An arginine on one helix of UPF0342 protein BK133_09445 was the landmark of this site: the starting nanobody met it with a salt bridge, a backbone hydrogen bond and the rings of a tyrosine and a proline. Around it, charged side chains alternated with hydrophobic patches.

Target sequence: MNIHDKAYELAKALKESEEANLLKLAKEAAQADAEAKSMLDDFRERQAFLQQKMMAGEEPSAEDMEKMNKLYETISANPLIGKLLDAERRFAVVFEDVNRIISDVLKSIVD

Starting nanobody: EVQLVESGGGLVQPGGSLRLSCAASGFTFSEYYMSWVRQAPGKGLEWIGRISTGGRPAYNPSLKSLVTISRDNSKNTLYLQMNSLRAEDTATYYCAKLEPFLEDGGFTYQILYWGQGTTVTVSS

The two are predicted to dock like this:
């Protein structure tokens, strides 16, 4: 059996999985809705700003952390964003399981 | 409402051990990757590690020998066991709910919800 043929079969199975299809649909839906897209973009920008502040050695305040926690709760209540987050989470599990199976083979060779 | 409440912090002598707990509520704990992070005074955030839904941890290589992350999905609780503690392990330790985020080149895991933190002081 050719390893490359099996690798392409795995890639096809991932691409055609329910998890990948739902993620694609959820991502398209969130990007097509102006409100959902704006909320998600704002959240990601604010998270990036907080991360840059922390990397510069500034300690986050309890107020900063509370604000981000509240923002997360707000955006996750949006149905389109909620579905996107759920779909990303579900596909990530599948993808990481596949990576683990491959990584375990490498460990068995080195160990 | 999502809540993450860390406990078990306090003063410990160098060389000692400590187990931190994080009680989770307001979401289906068993469906989310979780993480421990810490921040020493005046320093940036340091990731300690993350743990999968099924309990498989991944660690910051510089801390791997000192820490063990585990979870009990039936109790909605995340744990951090720390051994052979040093003064440099003095920090506020935070529990975090992770969300995977698909970007170019694969998944990243982002902290989308933070706990309140518990303080660990290592000193004689």

Residues are numbered sequentially along each chain, not by an antibody scheme. All structures and effects on binding were computed rather than measured, reflecting how a predictive model judged the interface. Each step edited the incumbent, the best design so far, and was compared with it.

## Step 1: Tyr33→Leu and Ile111→Thr

The binder's Tyr33, in CDR1, grazed target Val93 and Glu96, while Ile111, in CDR3, hydrogen-bonded through its backbone to target Gln47. The pair of edits was predicted to be neutral and was not kept. Leu33 made no lasting contact, and Thr111 preserved the bond, probably because a main-chain interaction asks little of the side chain.

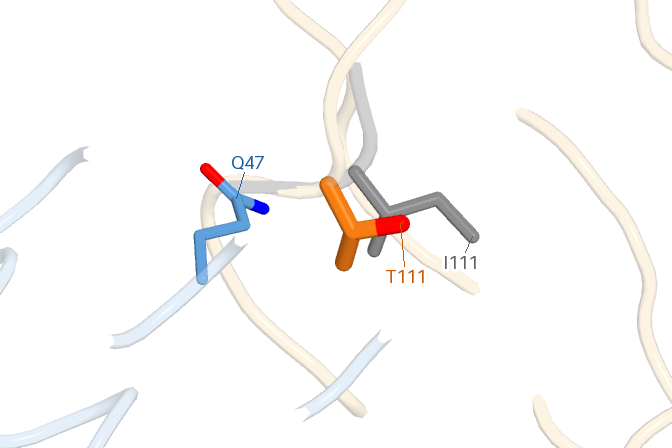
Ile111→Thr beside target Gln47, with the old side chain gray, the new one orange and target residues blue. Dashes in these pictures mark polar contacts in a single prediction; the text goes by what most predictions agree on, which may be fewer bonds.

## Step 2: Arg56→Glu and Pro100→Trp

Arg56, in CDR2, lay against the like-charged target Arg100, and the binder's Pro100, in CDR3, rested on target Arg89 and Ala92. The variant was expected to bind about as well as the incumbent, which stayed. Glu56 hardly reached target Arg100, and Trp100 lay against target Ala92 and Glu96, apparently trading one contact for another.

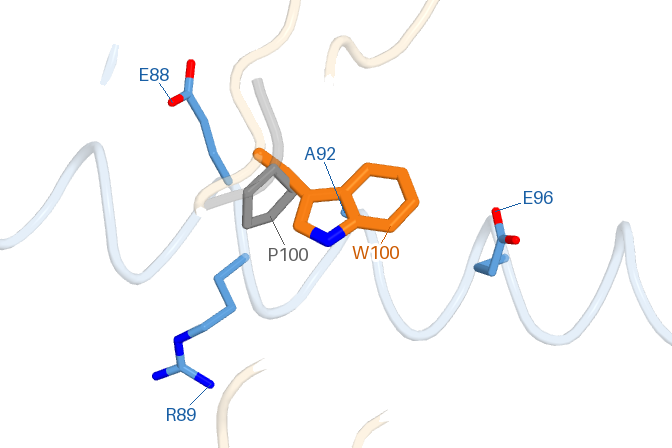
Pro100→Trp with target Glu88, Arg89, Ala92 and Glu96.

## Step 3: Gln110→Ile

Gln110, in CDR3, leaned on target Gln47. Isoleucine was predicted to be neutral here and was set aside. It only brushed target Phe43, while binder Glu99 gained a salt bridge to target Arg89. In this setting the hydrophobic side chain probably buried too little surface to matter.

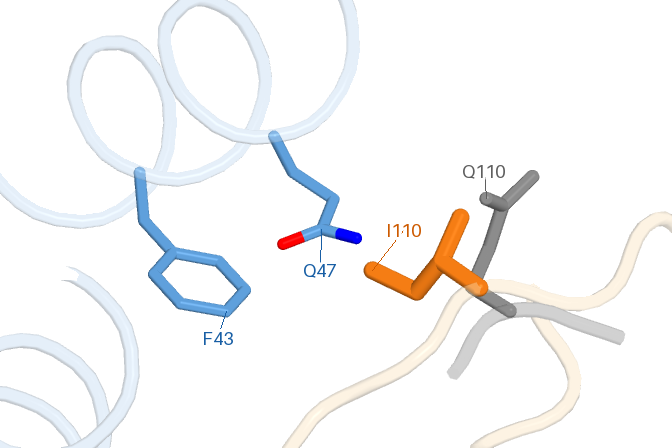
Gln110→Ile with target Phe43 and Gln47.

## Step 4: Glu31→Ile

In CDR1, Glu31 held target Arg89 by a salt bridge and a backbone hydrogen bond. Predicted binding was essentially unchanged, and so the incumbent remained. Ile31 kept the backbone bond and lay along the arginine, suggesting that nonpolar contact could substitute for the charge pair.

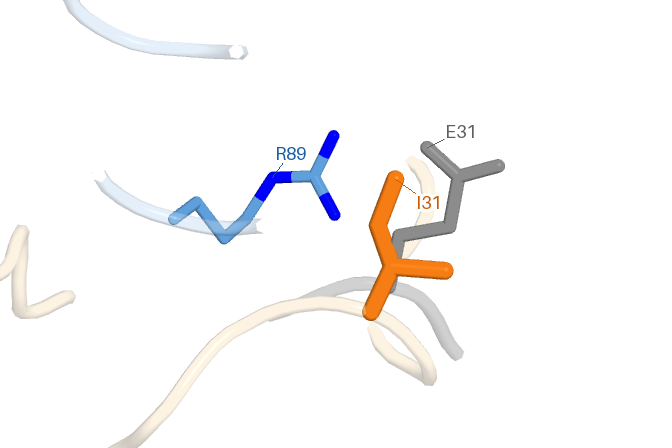
Glu31→Ile beside target Arg89.

## Step 5: Arg50→Tyr and Arg56→Asp

Both edits fell in CDR2, where Arg50 skimmed target Glu96 and Arg56 adjoined target Arg100. Together they were predicted to be neutral, and neither was carried forward. Tyr50 found no stable partner, whereas Asp56 formed a salt bridge with target Arg100. Such pairs often yield little when water competes for the charges, which may have applied here.

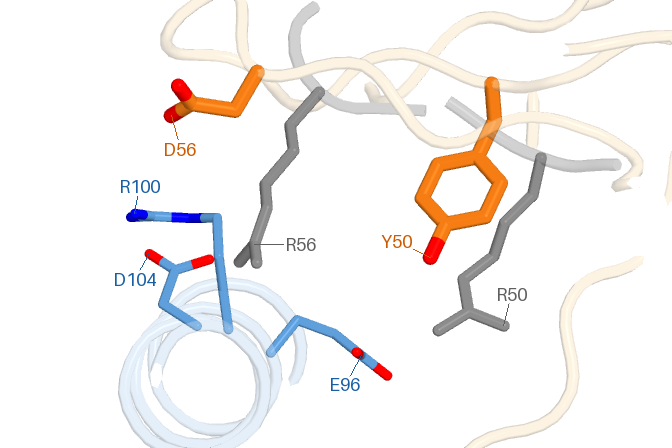
Arg56→Asp and Arg50→Tyr with target Glu96, Arg100 and Asp104.

## Step 6: Pro100→Asp and Phe107→Ser

Within CDR3, Pro100 touched target Arg89 and Ala92, and Phe107 covered target Phe91, Ala92 and Phe95. The result was expected to be a weaker binder and was dropped. Asp100 retained only Ala92, and Ser107 had no steady contact. Binder Phe101 also left target Arg44, and binder Leu102 lost its backbone bond to target Glu88. Uncovering the aromatic patch was a plausible cause, although the edits were not separated.

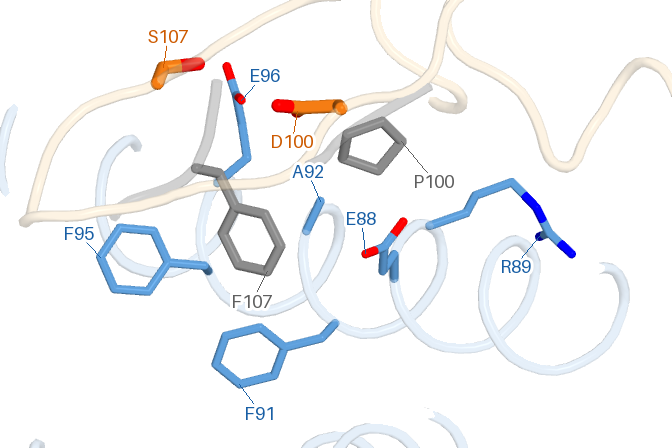
Pro100→Asp and Phe107→Ser with target Arg89, Phe91, Ala92 and Phe95.

## Step 7: Tyr32→Phe and Gln110→Tyr

Tyr32, in CDR1, sat against target Arg89, and binder Gln110 against target Gln47. This combination was predicted to be beneficial and became the incumbent. Phe32 still met Arg89 without the hydroxyl, and Tyr110 spanned target Gln47 and Gln51. Elsewhere, binder Tyr33 settled onto target Ala92 and Val93, although binder Glu31 lost its salt bridge and binder Tyr113 left target Tyr72 and Glu73. Broader coverage by the new ring may have helped, but neither edit could be credited alone.

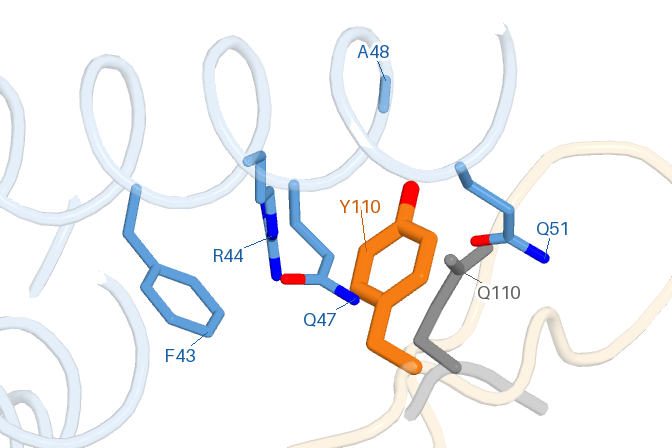
Gln110→Tyr with target Phe43, Arg44, Gln47 and Gln51.

## Step 8: Glu99→Gln

In the new incumbent, Glu99 of CDR3 touched target Leu85 and formed a salt bridge with target Arg89, but also lay near the negative target Glu88. The glutamine variant was expected to be a stronger binder and took over. Gln99 stayed against Leu85 and Arg89, hydrogen-bonding to the leucine's backbone and to the arginine. An amide of nearly the same shape probably suited this spot because it removed the repulsion and could donate a hydrogen bond, which a carboxylate cannot.

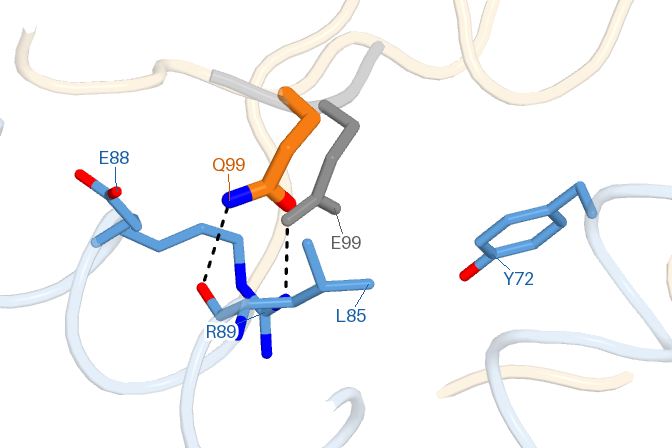
Glu99→Gln with target Tyr72, Leu85, Glu88 and Arg89.

## Step 9: Phe107→Leu and Tyr110→His

Binder Phe107 covered target Phe91, Ala92 and Phe95, while binder Tyr110 had shifted onto target Arg44. The prediction was neutral, leaving the incumbent in place. Leu107 contacted target Ala92, Phe95 and Glu96, and His110 only grazed target Gln47 and Gln51. Set beside the earlier serine, leucine suggested that position 107 needed hydrophobic bulk more than an aromatic ring.

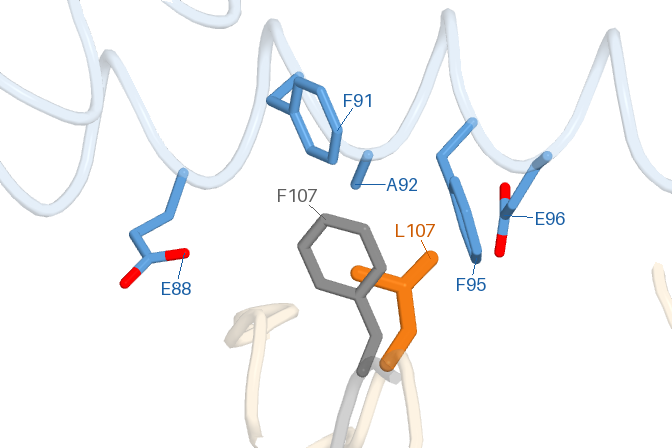
Phe107→Leu with target Phe91, Ala92, Phe95 and Glu96.

## Step 10: Gln99→Glu and Asp104→Gly

Binder Gln99 was hydrogen-bonded to target Leu85 and Arg89, whereas the binder's Asp104, further along CDR3, had no consistent partner on the target. These edits were predicted to be strongly deleterious and were discarded. Glu99 gave up the glutamine's contacts for a hydrogen bond to target Tyr72, and binder Phe101 came away from target Leu40 and Leu85. The restored charge was a likely culprit, given step 8, though Gly104, also out of contact, may have loosened the loop.

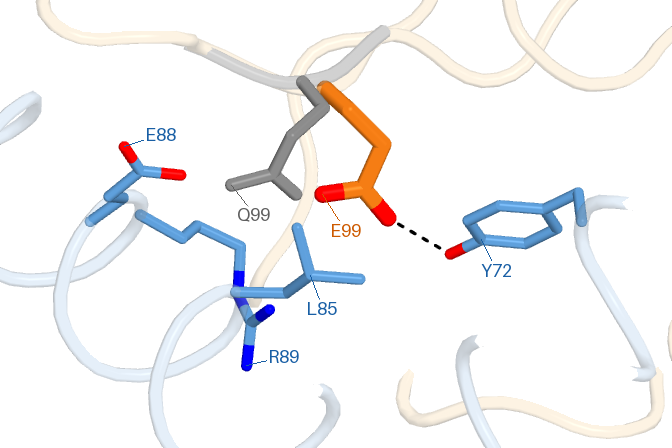
Gln99→Glu with target Tyr72, Leu85, Glu88 and Arg89.

## Step 11: Arg56→Asn and Pro100→Glu

The binder's Arg56 still adjoined target Arg100, and its Pro100 rested on target Arg89 and Ala92. A weaker binder was expected from this pair, so it was not kept. Asn56 scarcely reached its arginine neighbor, Glu100 held only Ala92, and binder Glu31 lost its backbone bond to Arg89. Losing proline's rigidity may have unsettled the contacts around Arg89 in this variant, but its share of the effect was not isolated.

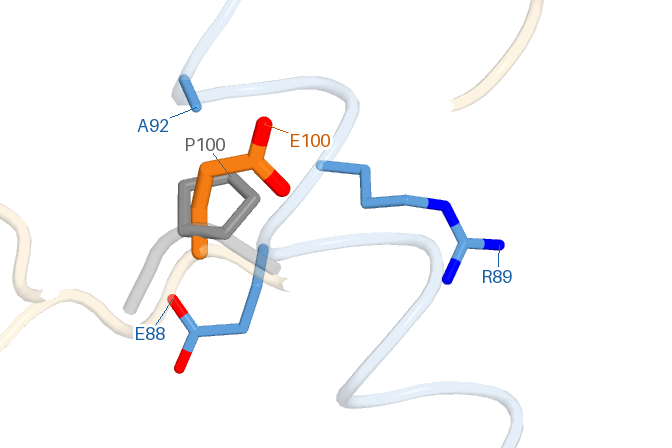
Pro100→Glu with target Glu88, Arg89 and Ala92.

## Step 12: Tyr110→Ile and Leu112→Ala

Late in CDR3, Tyr110 leaned on target Arg44, and Leu112 on target Phe43 and Tyr72. The edits were predicted to be beneficial, and both entered the incumbent. Ile110 now pressed against target Phe43 and Gln47, while Ala112 kept only Tyr72. Binder Glu103 and Glu31 gained salt bridges to target Arg44 and Arg89 respectively, though binder Gln99 lost its bond to Arg89.

Isoleucine had only brushed Phe43 in step 3, so trimming residue 112 may have made room for it. Other positions had also changed since then, which left this reading tentative.

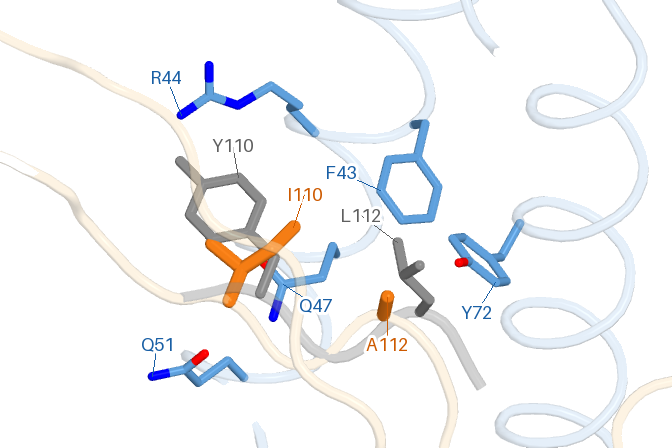
Leu112→Ala and Tyr110→Ile with target Phe43, Arg44, Gln47 and Tyr72.

## Step 13: Arg56→Trp and Phe101→Asn

Binder Arg56 touched target Arg100, and Phe101, in CDR3, nestled among target Leu40, Arg44, Leu85 and Glu88. The variant was expected to be a weaker binder, and the incumbent stood. Trp56 stayed against target Arg100, but Asn101 managed only a hydrogen bond to Arg44, which lost its salt bridge with binder Glu103. The small polar residue probably left the ring's niche unfilled, although tryptophan could have contributed.

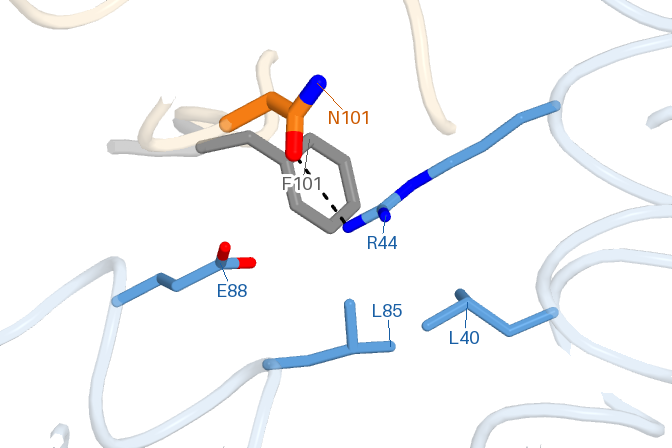
Phe101→Asn with target Leu40, Arg44, Leu85 and Glu88.

## Step 14: Gln99→Pro and Pro100→Glu

Of these CDR3 neighbors, Gln99 bonded to the backbone of target Leu85, and Pro100 lay on target Arg89 and Ala92. Replacing both was predicted to be strongly deleterious, and the variant was rejected. It could not be placed reliably on the target, so no contacts could explain the result. Moving proline one place earlier would remove the side-chain amide and might distort the loop.

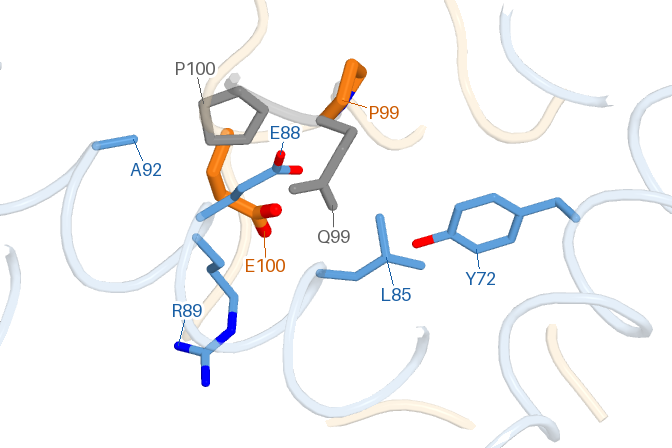
Gln99→Pro and Pro100→Glu with target Leu85, Glu88, Arg89 and Ala92.

## Step 15: Pro100→Glu and Tyr113→Glu

Binder Pro100 met target Arg89 and Ala92, while Tyr113, at the end of CDR3, lay across target Asn69, Tyr72 and Glu73. The net effect was predicted to be neutral, and the incumbent was retained. Both glutamates kept their predecessors' partners. Glu113 brought like charge near Glu73, but binder Lys97 formed a salt bridge with that target residue, perhaps compensating. Binder Glu31 lost its bonds to Arg89. Proline thus appeared dispensable at position 100, at least in this setting.

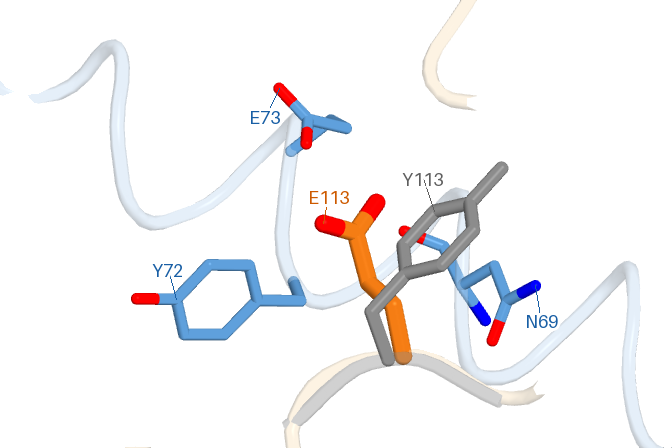
Tyr113→Glu with target Asn69, Tyr72 and Glu73.

## Step 16: Phe101→Glu and Tyr113→Leu

Binder Phe101 occupied the niche formed by target Leu40, Arg44, Leu85 and Glu88, and binder Tyr113 spanned target Asn69, Tyr72 and Glu73. Predicted to be deleterious, the pair was left behind. Glu101 formed a salt bridge with Arg44 but sat near the negative Glu88, and Leu113 touched only Asn69. The new charge pair apparently could not repay the packing lost at the edited positions.

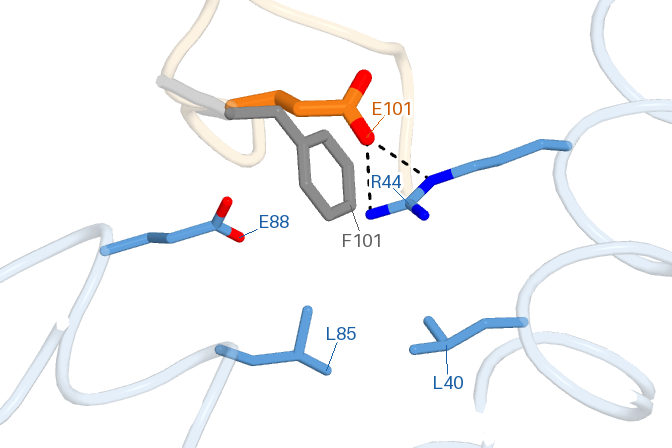
Phe101→Glu with target Leu40, Arg44, Leu85 and Glu88.

## Step 17: Phe101→Lys

Here the binder's ring between target Leu40, Arg44, Leu85 and Glu88 was replaced on its own. The lysine variant was expected to be a weaker binder and was not adopted. Lys101 lay against the like-charged Arg44, which lost its salt bridge to binder Glu103, and binder Leu102 let go of target Lys27 and Phe91. Repulsion may have contributed, but asparagine, glutamate and lysine had all forfeited the target's leucines, pointing to lost hydrophobic contact as the shared cause.

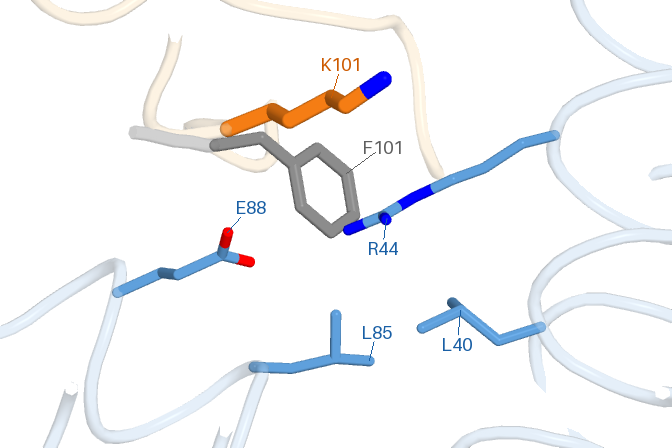
Phe101→Lys with target Leu40, Arg44, Leu85 and Glu88.

## The overall best design

The incumbent from step 12 ranked highest and was expected to be a much stronger binder than the start. Its net edits were Tyr32→Phe, Glu99→Gln, Gln110→Ile and Leu112→Ala, and its interface was modelled with confidence.

Final sequence: EVQLVESGGGLVQPGGSLRLSCAASGFTFSEFYMSWVRQAPGKGLEWIGRISTGGRPAYNPSLKSLVTISRDNSKNTLYLQMNSLRAEDTATYYCAKLQPFLEDGGFTYIIAYWGQGTTVTVSS

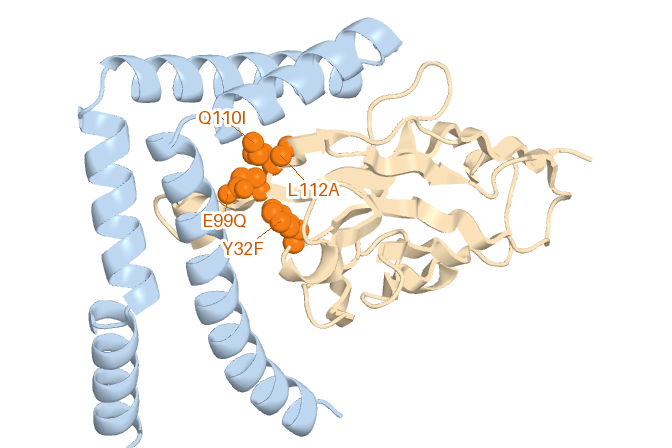
The final complex, with the target pale blue, the binder pale orange and side chains that differ from the start as orange spheres.

## What the target wanted

The predictions favored an interface carried largely by CDR3. They preferred phenylalanine at binder position 101, against target Leu40 and Leu85, and a sizeable hydrophobic residue at 107, over target Ala92 and Phe95. At binder position 99 they favored a neutral amide able to bond to the backbone of target Leu85. Isoleucine at 110 was preferred in combination with alanine at 112, the pair covering target Phe43, Gln47 and Tyr72.

Binder residues 31, 32 and 100 surrounded target Arg89, with some latitude in side chain. Framework Leu45, Tyr94 and Trp114 met the target's methionine-rich surface but were never varied.

The predictions argued against polar or charged residues at binder position 101, glutamate at 99 and, from paired edits only, proline at 99 or serine at 107. Matching the charge of target Arg100 brought no evident reward, and a new salt bridge was no predicted substitute for a well-seated hydrophobic side chain.